Mutating an antibody Fv against the BEN domain of nucleus accumbens-associated protein 1

The target was the BEN domain of human nucleus accumbens-associated protein 1: GTNVYITRAQLMNCHVSAGTRHKVLLRRLLASFFDRNTLANSCGTGIRSSTNDPRRKPLDSRVLHAVKYYCQNFAPNFKESEMNAIAADMCTNARRVV

The starting Fv, numbered sequentially along each chain, was: VH: QVQLQESGPGLVKPSETLSLTCTVSGFSISDSVWHWVRQAPGKGLEWLGVIDDDGDPNYNTPFTSRLTISVDTSKNQFSLKLSSVTAADTAVYYCAREDEGALDHWGQGTLVTVSS VL: EIVLTQSPDFQSVTPKEKVTITCRASQSVFIFIHWYQQKPDQSPKLLIKHSSTLESGIPSRFSGSGSGTDFTLTINSLEAEDAATYYCQQISSSILTFGQGTKLEIK

Predicted starting complex, target first:
């Protein structure tokens, strides 16, 4: 695997836009690491679709773990199941035509 | 142009519930994030909690069992209820608006005294 | 809990002097420190966002710096109206904390 990096400017931008909103912080951090095409082709928490659907891949688990860890430190009551649901929702939303 | 004003009883008896309302004008309450902060006489600032634009509150650890923050969008108000008060809860209570993590607008504050 | 410790607690200062107030965090908060000014019998007023960004309408004699655990607020030619208590506040955690305050008085 590779080390997970974010610039000081990227991190600042995520926090500034989120403020105290821990769910917004998670979404902004994930968007900094995963572009729309990556999200659209992924299934969030690392559970792939059935063996019959190779188009769906888990998001990079090292990146996802680092982001969830950061958000957990930011907001200790932020449940992992909620973080995983947000990641999955981002993948679903990236597939929609708007 | 954004203005915040705290209102509520200035005297509360021990063991009862302190209840305050912050009336917001010049800005829609559903478009921002709102905080309560207090300051005991002669002391520093103490953060109590926040309610976000989705209506999700977050409270400072010592207050999680006693504090409720809520929003009434029809009146453009948010409120604080602090149960089981003691003399240690005597303070000036401020409401404040958050903009991108900073508390950029504050109410004038209202003194609440907890006394028999 | 992230504890912010300010220094000094109190300082008597002369107009035109350069004044420096420090804020030390118990763990790294990156640049997520805000500074507030509170004059007697008034509400706090936001001065500096995110360590060094001056809030609109605040005189340029105020500046902030620092990252990690050590932060400073500088008043670069003190004016009489700057007599107040100054607070740092962190937002590196969703549980916000303030420093204990630094009171400046004019000699």
């Amino acid at each position: 695997g590779t080390n997970v990096y974010i610039t000081r400017a990227q991190l600042m931008n995520c926090h500034v836009s989120a403020g105290t909103r821990h769910k917004v912080l998670l979404r902004r951090l994930l968007a900094s690491f995963f572009d729309r095409n990556t999200l659209a082709n992924s299934c969030g928490t690392g559970i792939r679709s059935s063996t019959n659907d190779p188009r769906r891949k888990p998001l990079d688990s090292r990146v996802l773990h680092a982001v969830k860890y950061y958000c957990q430190n930011f907001a200790p009551n932020f449940k992992e199941s909620e973080m995983n649901a947000i990641a999955a929702d981002m993948c679903t939303n990236a597939r929609r035509v708007v | 142009q954004v203005q915040l004003q705290e209102s509520g009883p200035g005297l509360v008896k021990p063991s009862e519930t302190l209840s305050l309302t912050c009336t917001v004008s010049g800005f829609s309450i559903s478009d921002s994030v709102w905080h309560w902060v207090r300051q005991a006489p002669g002391k520093g600032l103490e953060w109590l909690g926040v309610i976000d634009d989705d209506g999700d509150p977050n409270y400072n650890t010592p207050f999680t069992s006693r504090l409720t923050i809520s929003v009434d969008t029809s009146k453009n108000q948010f409120s604080l209820k602090l149960s089981s008060v003691t003399a240690a809860d005597t303070a000036v209570y401020y409401c404040a608006r958050e903009d991108e993590g900073a508390l950029d607008h504050w109410g004038q504050g209202t003194l609440v005294t907890v006394s028999s | 809990e992230i504890v912010l410790t300010q220094s000094p607690d109190f300082q008597s200062v002369t107009p035109k002097e350069k004044v420096t107030i420090t804020c030390r965090a118990s763990q790294s908060v990156f640049i997520f420190i805000h500074w507030y000014q509170q004059k007697p019998d008034q509400s706090p007023k936001l001065l500096i966002k995110h360590s060094s960004t001056l809030e609109s309408g605040i005189p340029s004699r105020f500046s902030g710096s620092g990252s990690g655990t050590d932060f400073t607020l500088t008043i670069n030619s003190l004016e009489a109206e700057d007599a107040a208590t100054y607070y740092c506040q962190q937002i590196s955690s969703s549980i916000l904390t303030f420093g204990q305050g630094t009171k400046l008085e004019i000699k």

All structures and effects described here came from a structure prediction model and its interface score, not from measurements.

1. Heavy-chain glutamate 100, which lay against target Val16, was mutated to arginine. The mutant scored level with the parent sequence and was not kept. Arginine also touched Val16, suggesting that charge mattered little to this contact.

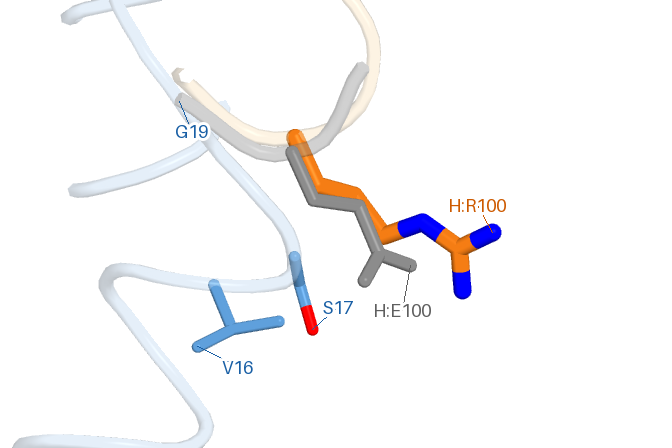
Heavy-chain glutamate 100 (gray) to arginine (orange), with target Val16, Ser17 and Gly19 (blue). Dashes in these pictures mark polar contacts in a single prediction; only those that persist from model to model count as bonds in the text.

2. Light-chain phenylalanine 30 to isoleucine was paired with light-chain serine 94 to glycine. Phe30 had touched target Arg8 and Leu11, while Ser94 had hydrogen-bonded to the backbone of target Phe74. The mutant ranked far worse and could not be placed reliably. A lost ring or a looser loop may have been responsible.

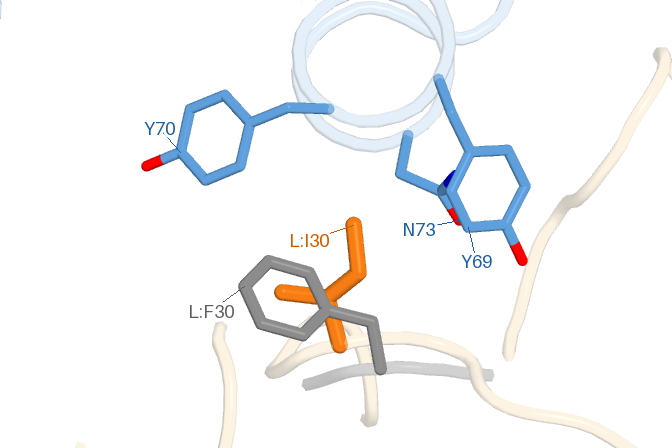
Light-chain phenylalanine 30 to isoleucine, the old binder overlaid on the new pose, with target Tyr69, Tyr70 and Asn73.

3. Light-chain serine 93, which only grazed target Phe74, was mutated to phenylalanine. This scored far below the parent sequence. The pose was too uncertain to interpret, though a bulky ring may not have fitted here.

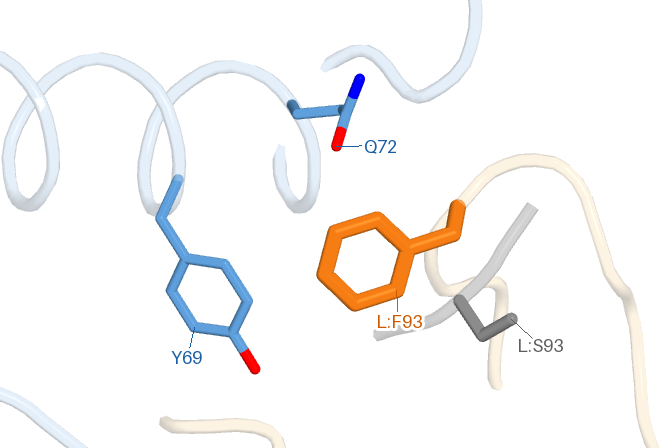
Light-chain serine 93 to phenylalanine, the old binder overlaid on the new pose, with target Tyr69 and Gln72.

4. Heavy-chain valine 33 to glutamate came with light-chain isoleucine 31 to tryptophan. The old residues had rested on target Arg21 and Met12, respectively. The pair came out far behind in the prediction. No dependable structure emerged to show whether the charge or the bulk was at fault.

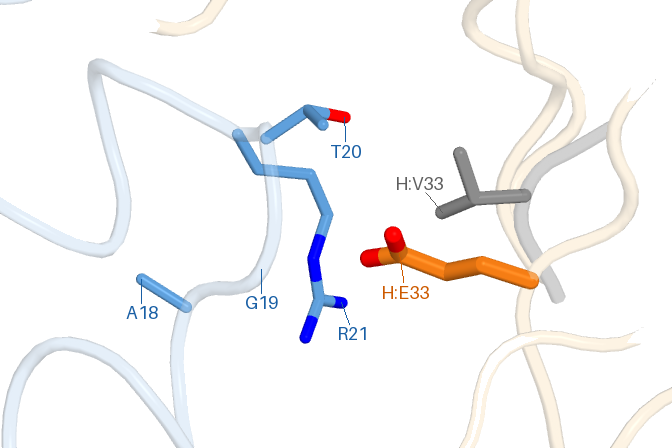
Heavy-chain valine 33 to glutamate, with target Ala18 through Arg21.

5. The light-chain mutations were phenylalanine 32 to isoleucine and serine 94 to tryptophan. Phe32 had contacted target Met12 and His15, and Ser94 target Phe74 and Ala75. The mutant ranked lower. Tryptophan reached target Thr20 and His22 but no longer nestled against Phe74 and Ala75, and light-chain Ile31 left Met12, so the large ring may have shifted the fit.

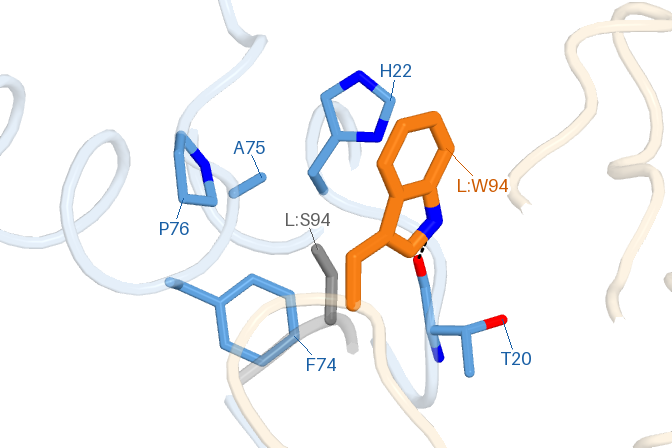
Light-chain serine 94 to tryptophan, with target Thr20, His22 and Phe74.

6. Light-chain isoleucine 91, which sat against target Gly19 and Thr20, was mutated to histidine. The mutant scored above the parent sequence and replaced it. His91 stayed against Gly19, and its backbone formed a hydrogen bond to target His15. A polar residue probably suited this spot, where a target helix gave way to a loop.

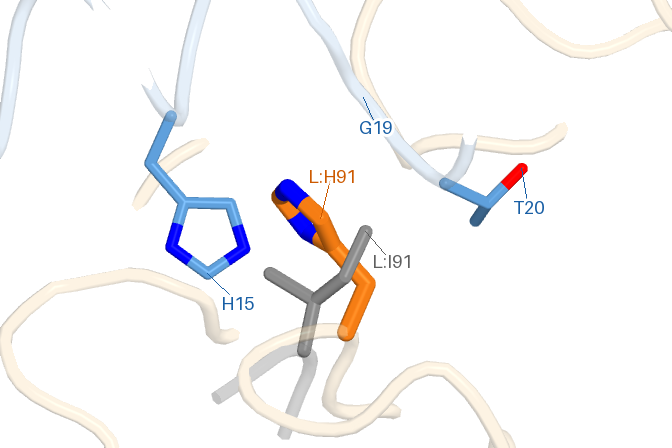
Light-chain isoleucine 91 to histidine, with target His15, Gly19 and Thr20.

7. Light-chain histidine 91 to leucine was combined with light-chain serine 92 to tyrosine. His91 had bonded to target His15, and Ser92 had brushed target His15 and Phe74. By the score, the mutant was far inferior. With no trustworthy pose, lost polarity and crowding were only possible explanations.

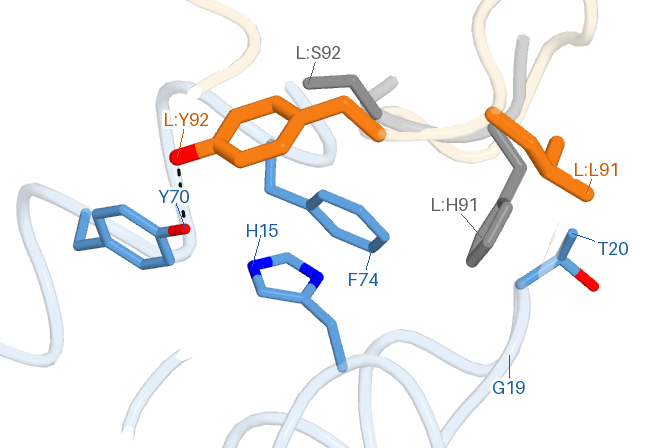
Light-chain histidine 91 to leucine and serine 92 to tyrosine, with target His15, Gly19 and Phe74.

8. This mutant carried light-chain phenylalanine 32 to glutamine and serine 94 to tyrosine. Phe32 had covered target Met12, His15 and Val16, and Ser94 had bonded to target Phe74. It ranked far lower, and its placement was uncertain. Glutamine may have matched the largely nonpolar patch poorly, or tyrosine may have been too big.

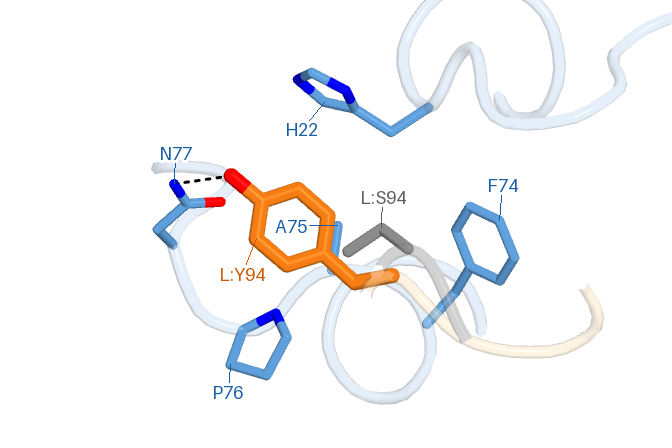
Light-chain serine 94 to tyrosine, with target His22, Phe74 and Ala75.

9. Light-chain phenylalanine 30, then touching target Met12, was mutated to tyrosine, and light-chain histidine 91, beside target His15 and Gly19, to leucine. The result scored far below the parent sequence. No contacts could be read with confidence, but the leucine shared with mutant 7 was a plausible cause.

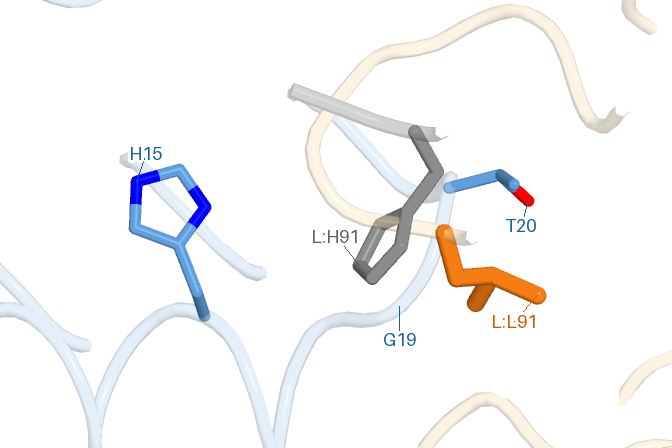
Light-chain histidine 91 to leucine, with target His15, Gly19 and Thr20.

10. Light-chain histidine 91 to leucine was joined by light-chain serine 92 to proline. His91 had bonded to target His15, while Ser92 had made only glancing contacts. This mutant ranked worse. Leucine met His15 without the hydrogen bond, and proline lay against target Phe74 as light-chain Ser94 lost contacts there. Either change could have contributed.

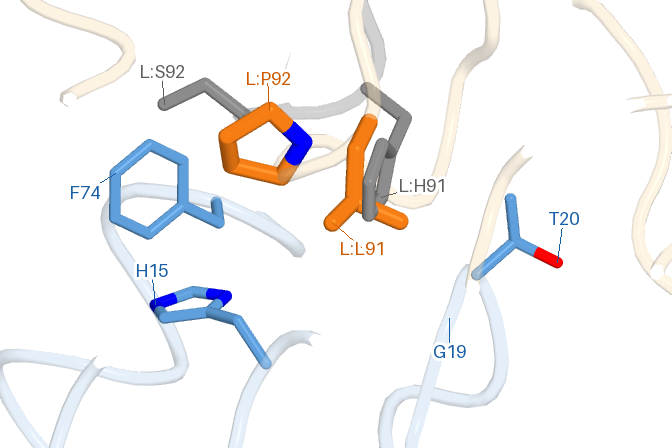
Light-chain histidine 91 to leucine and serine 92 to proline, with target His15, Gly19 and Phe74.

11. Heavy-chain glutamate 100 to arginine accompanied light-chain phenylalanine 32 to leucine. Both old residues had touched target Val16, and Phe32 also Met12 and His15. The mutant came out slightly ahead in the prediction and became the parent sequence. Leucine retained His15 and Val16, light-chain Phe30 reached His15, and heavy-chain Asp54 gained a salt bridge to target Lys23. Since arginine alone had been neutral, the gain probably involved leucine.

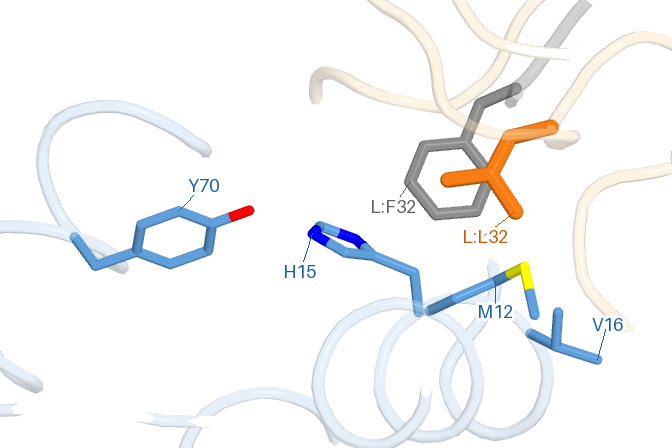
Light-chain phenylalanine 32 to leucine, with target Met12, His15 and Val16.

12. The light-chain mutations were histidine 91 to isoleucine and serine 92 to valine. His91 had by then been bonding to the backbone of target His15, which Ser92 skimmed. The pair was inferior by the score. Isoleucine touched target Thr20 but made no hydrogen bond, while valine remained peripheral, again suggesting a preference for polarity at position 91.

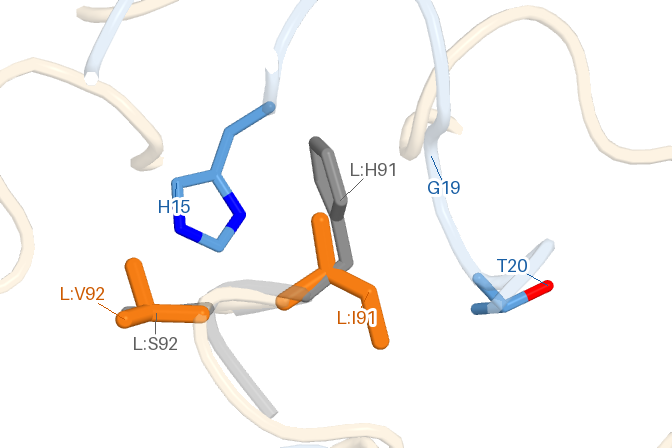
Light-chain histidine 91 to isoleucine and serine 92 to valine, with target His15, Gly19 and Thr20.

13. Heavy-chain aspartate 53, salt-bridged to target Arg21, was mutated to asparagine, and light-chain glutamate 55, without a lasting target contact, to histidine. The ranking hardly moved, and neither was kept. The bridge disappeared, as did that between heavy-chain Asp54 and target Lys23, so neither seemed essential.

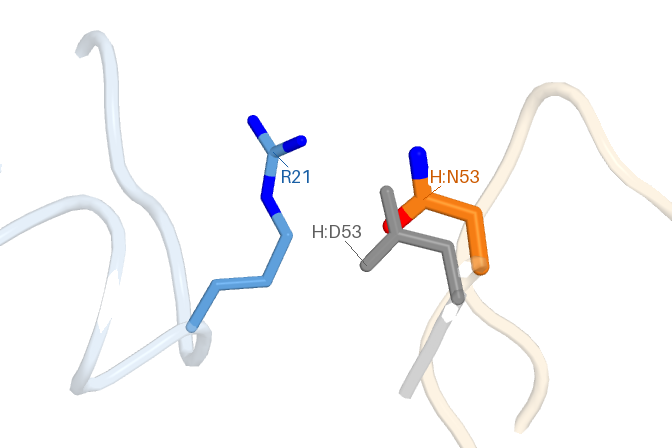
Heavy-chain aspartate 53 to asparagine, with target Arg21.

14. Light-chain phenylalanine 30 to tyrosine came with light-chain serine 92 to leucine. Phe30 had spanned target Arg8, Leu11, Met12 and His15, and Ser92 had grazed His15 and Phe74. The mutant roughly tied with the parent sequence, which stayed. Tyrosine preserved most of the ring's contacts and leucine settled against His15, so both appeared tolerated.

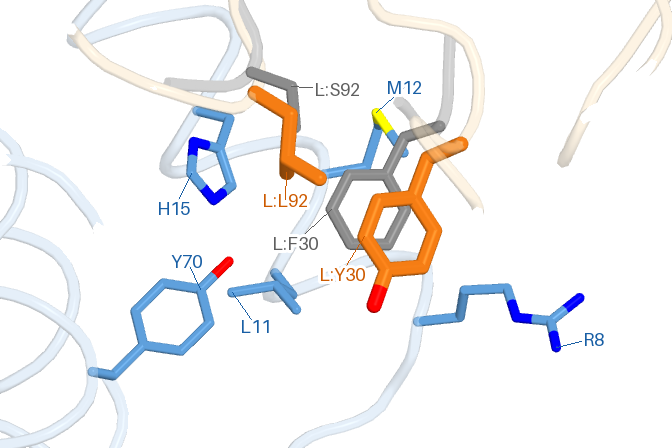
Light-chain phenylalanine 30 to tyrosine and serine 92 to leucine, with target Arg8, Leu11, Met12 and His15.

15. Light-chain isoleucine 31, resting on target Met12, was mutated to serine, and light-chain leucine 32, on target His15 and Val16, to phenylalanine. The mutant came out behind. Serine scarcely reached Met12, and phenylalanine traded Val16 for Met12. Both the shortened side chain and the reversal at position 32 may have hurt.

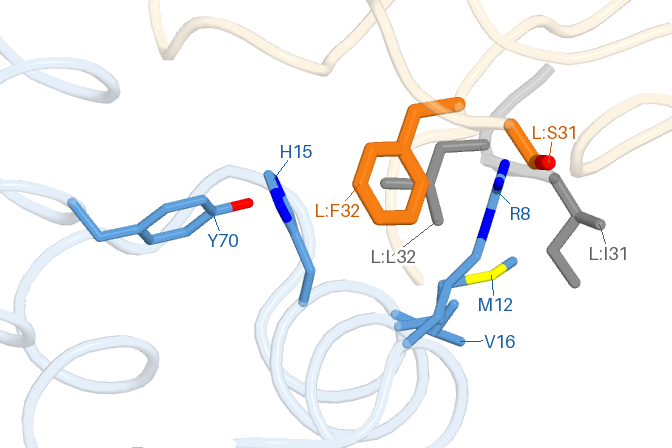
Light-chain isoleucine 31 to serine and leucine 32 to phenylalanine, with target Met12, His15 and Val16.

16. Heavy-chain serine 28, which had no consistent target contact, was mutated to proline. The score was essentially unchanged, and the parent sequence stood. Proline also stayed clear of the target, which probably explained the result.

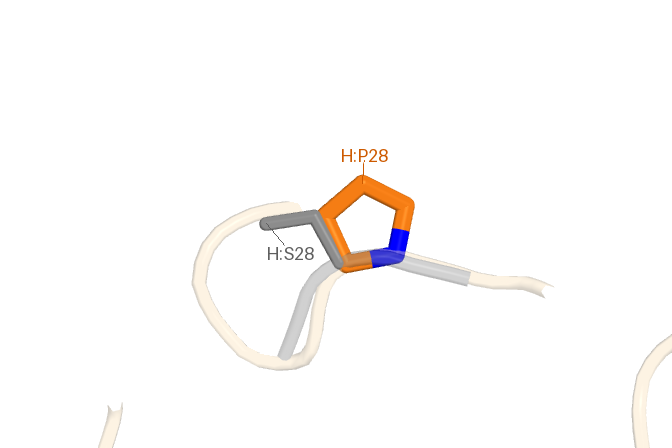
Heavy-chain serine 28 to proline, with no target residue near enough to draw.

17. Light-chain histidine 91 to asparagine was paired with light-chain serine 92 to glycine. His91 had bonded to the backbone of target His15, and Ser92 had lightly touched His15 and Phe74. The mutant ranked slightly higher and became the parent sequence. Asparagine hydrogen-bonded to the backbone of target Gly19, and heavy-chain Asp52 gained a salt bridge to target Lys23. The compact amide may have suited the target loop, though glycine's share was not isolated.

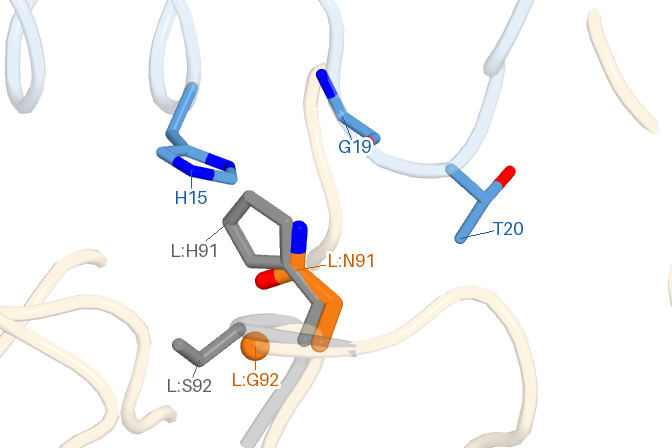
Light-chain histidine 91 to asparagine and serine 92 to glycine, with target His15, Gly19 and Thr20.

18. Heavy-chain serine 32, lacking a stable target contact, was mutated to glycine, and light-chain serine 94, bonded to target Phe74, to alanine. The mutant ranked about the same and was set aside. Alanine lost the side-chain hydrogen bond but kept the backbone one and the fit against target Phe74 and Ala75, so the hydroxyl seemed dispensable.

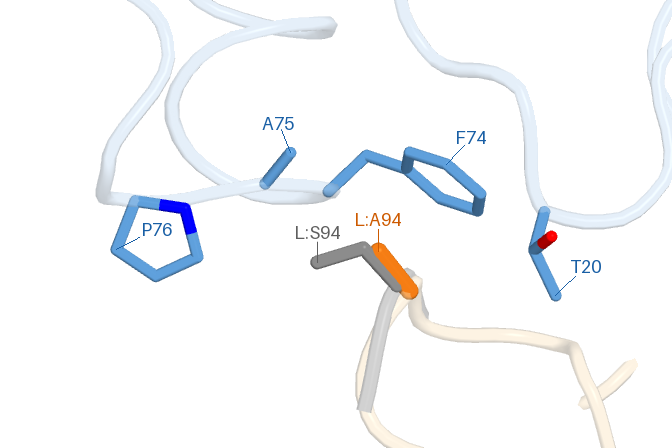
Light-chain serine 94 to alanine, with target Phe74, Ala75 and Pro76.

19. Heavy-chain valine 33 to aspartate was combined with light-chain histidine 50 to tyrosine. The old residues had contacted target Arg21 and Val16, respectively. The mutant scored below the parent sequence. Aspartate formed a salt bridge with Arg21 and tyrosine added target Met12, but heavy-chain Asp52, Asp54 and Asp56 all lost their bridges to target Lys23, perhaps outweighing those gains.

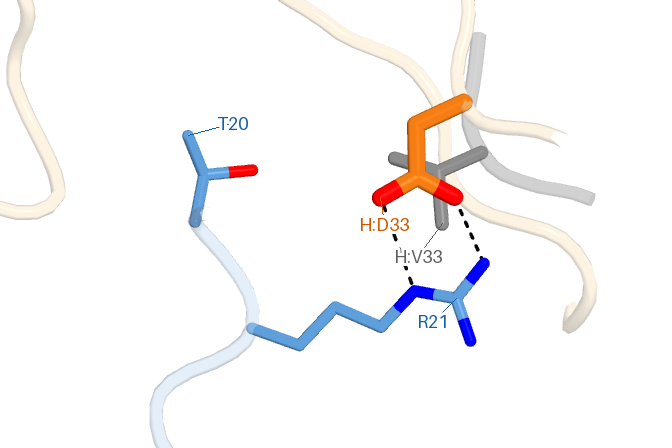
Heavy-chain valine 33 to aspartate, with target Thr20 and Arg21.

The best design was mutant 17: VH: QVQLQESGPGLVKPSETLSLTCTVSGFSISDSVWHWVRQAPGKGLEWLGVIDDDGDPNYNTPFTSRLTISVDTSKNQFSLKLSSVTAADTAVYYCAREDRGALDHWGQGTLVTVSS VL: EIVLTQSPDFQSVTPKEKVTITCRASQSVFILIHWYQQKPDQSPKLLIKHSSTLESGIPSRFSGSGSGTDFTLTINSLEAEDAATYYCQQNGSSILTFGQGTKLEIK

It carried heavy-chain Arg100 and light-chain Leu32, Asn91 and Gly92. It ranked far better than the starting Fv, and its interface was predicted with moderate confidence.

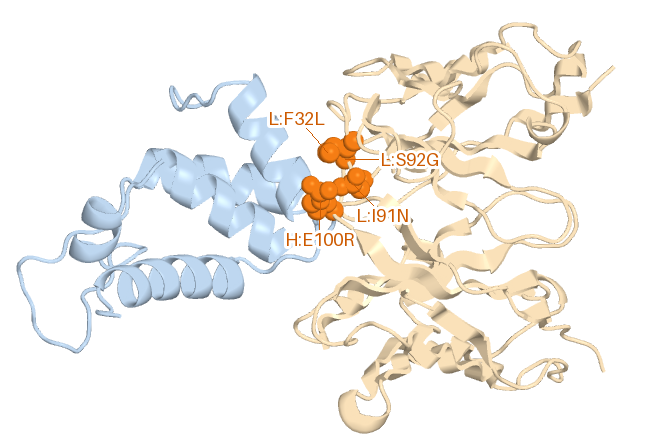
The final complex, with the target pale blue, the binder pale orange and the mutated side chains as orange spheres.

Against this target, the predictions most clearly favored a polar, hydrogen-bonding residue at light-chain position 91, either histidine or asparagine, facing target His15 and Gly19. They also favored largely nonpolar cover for the target surface from Arg8 to Val16, with an aromatic ring at light-chain 30, isoleucine at 31 and perhaps leucine over phenylalanine at 32. Light-chain 94 did best as a small serine or alanine, bonded backbone to backbone with target Phe74. Heavy-chain Val33 met target Arg21, and aspartates at heavy-chain 52, 54 and 56 engaged target Lys23, although not every bridge was needed. Heavy-chain Glu98 hydrogen-bonded to target Thr20 but was never varied.

The predictions disfavored phenylalanine at light-chain 93. On the weaker evidence of paired mutations, they also disfavored leucine at light-chain 91, glycine or large aromatics at light-chain 94, serine or tryptophan at light-chain 31, and acidic residues at heavy-chain 33, even when a new salt bridge formed.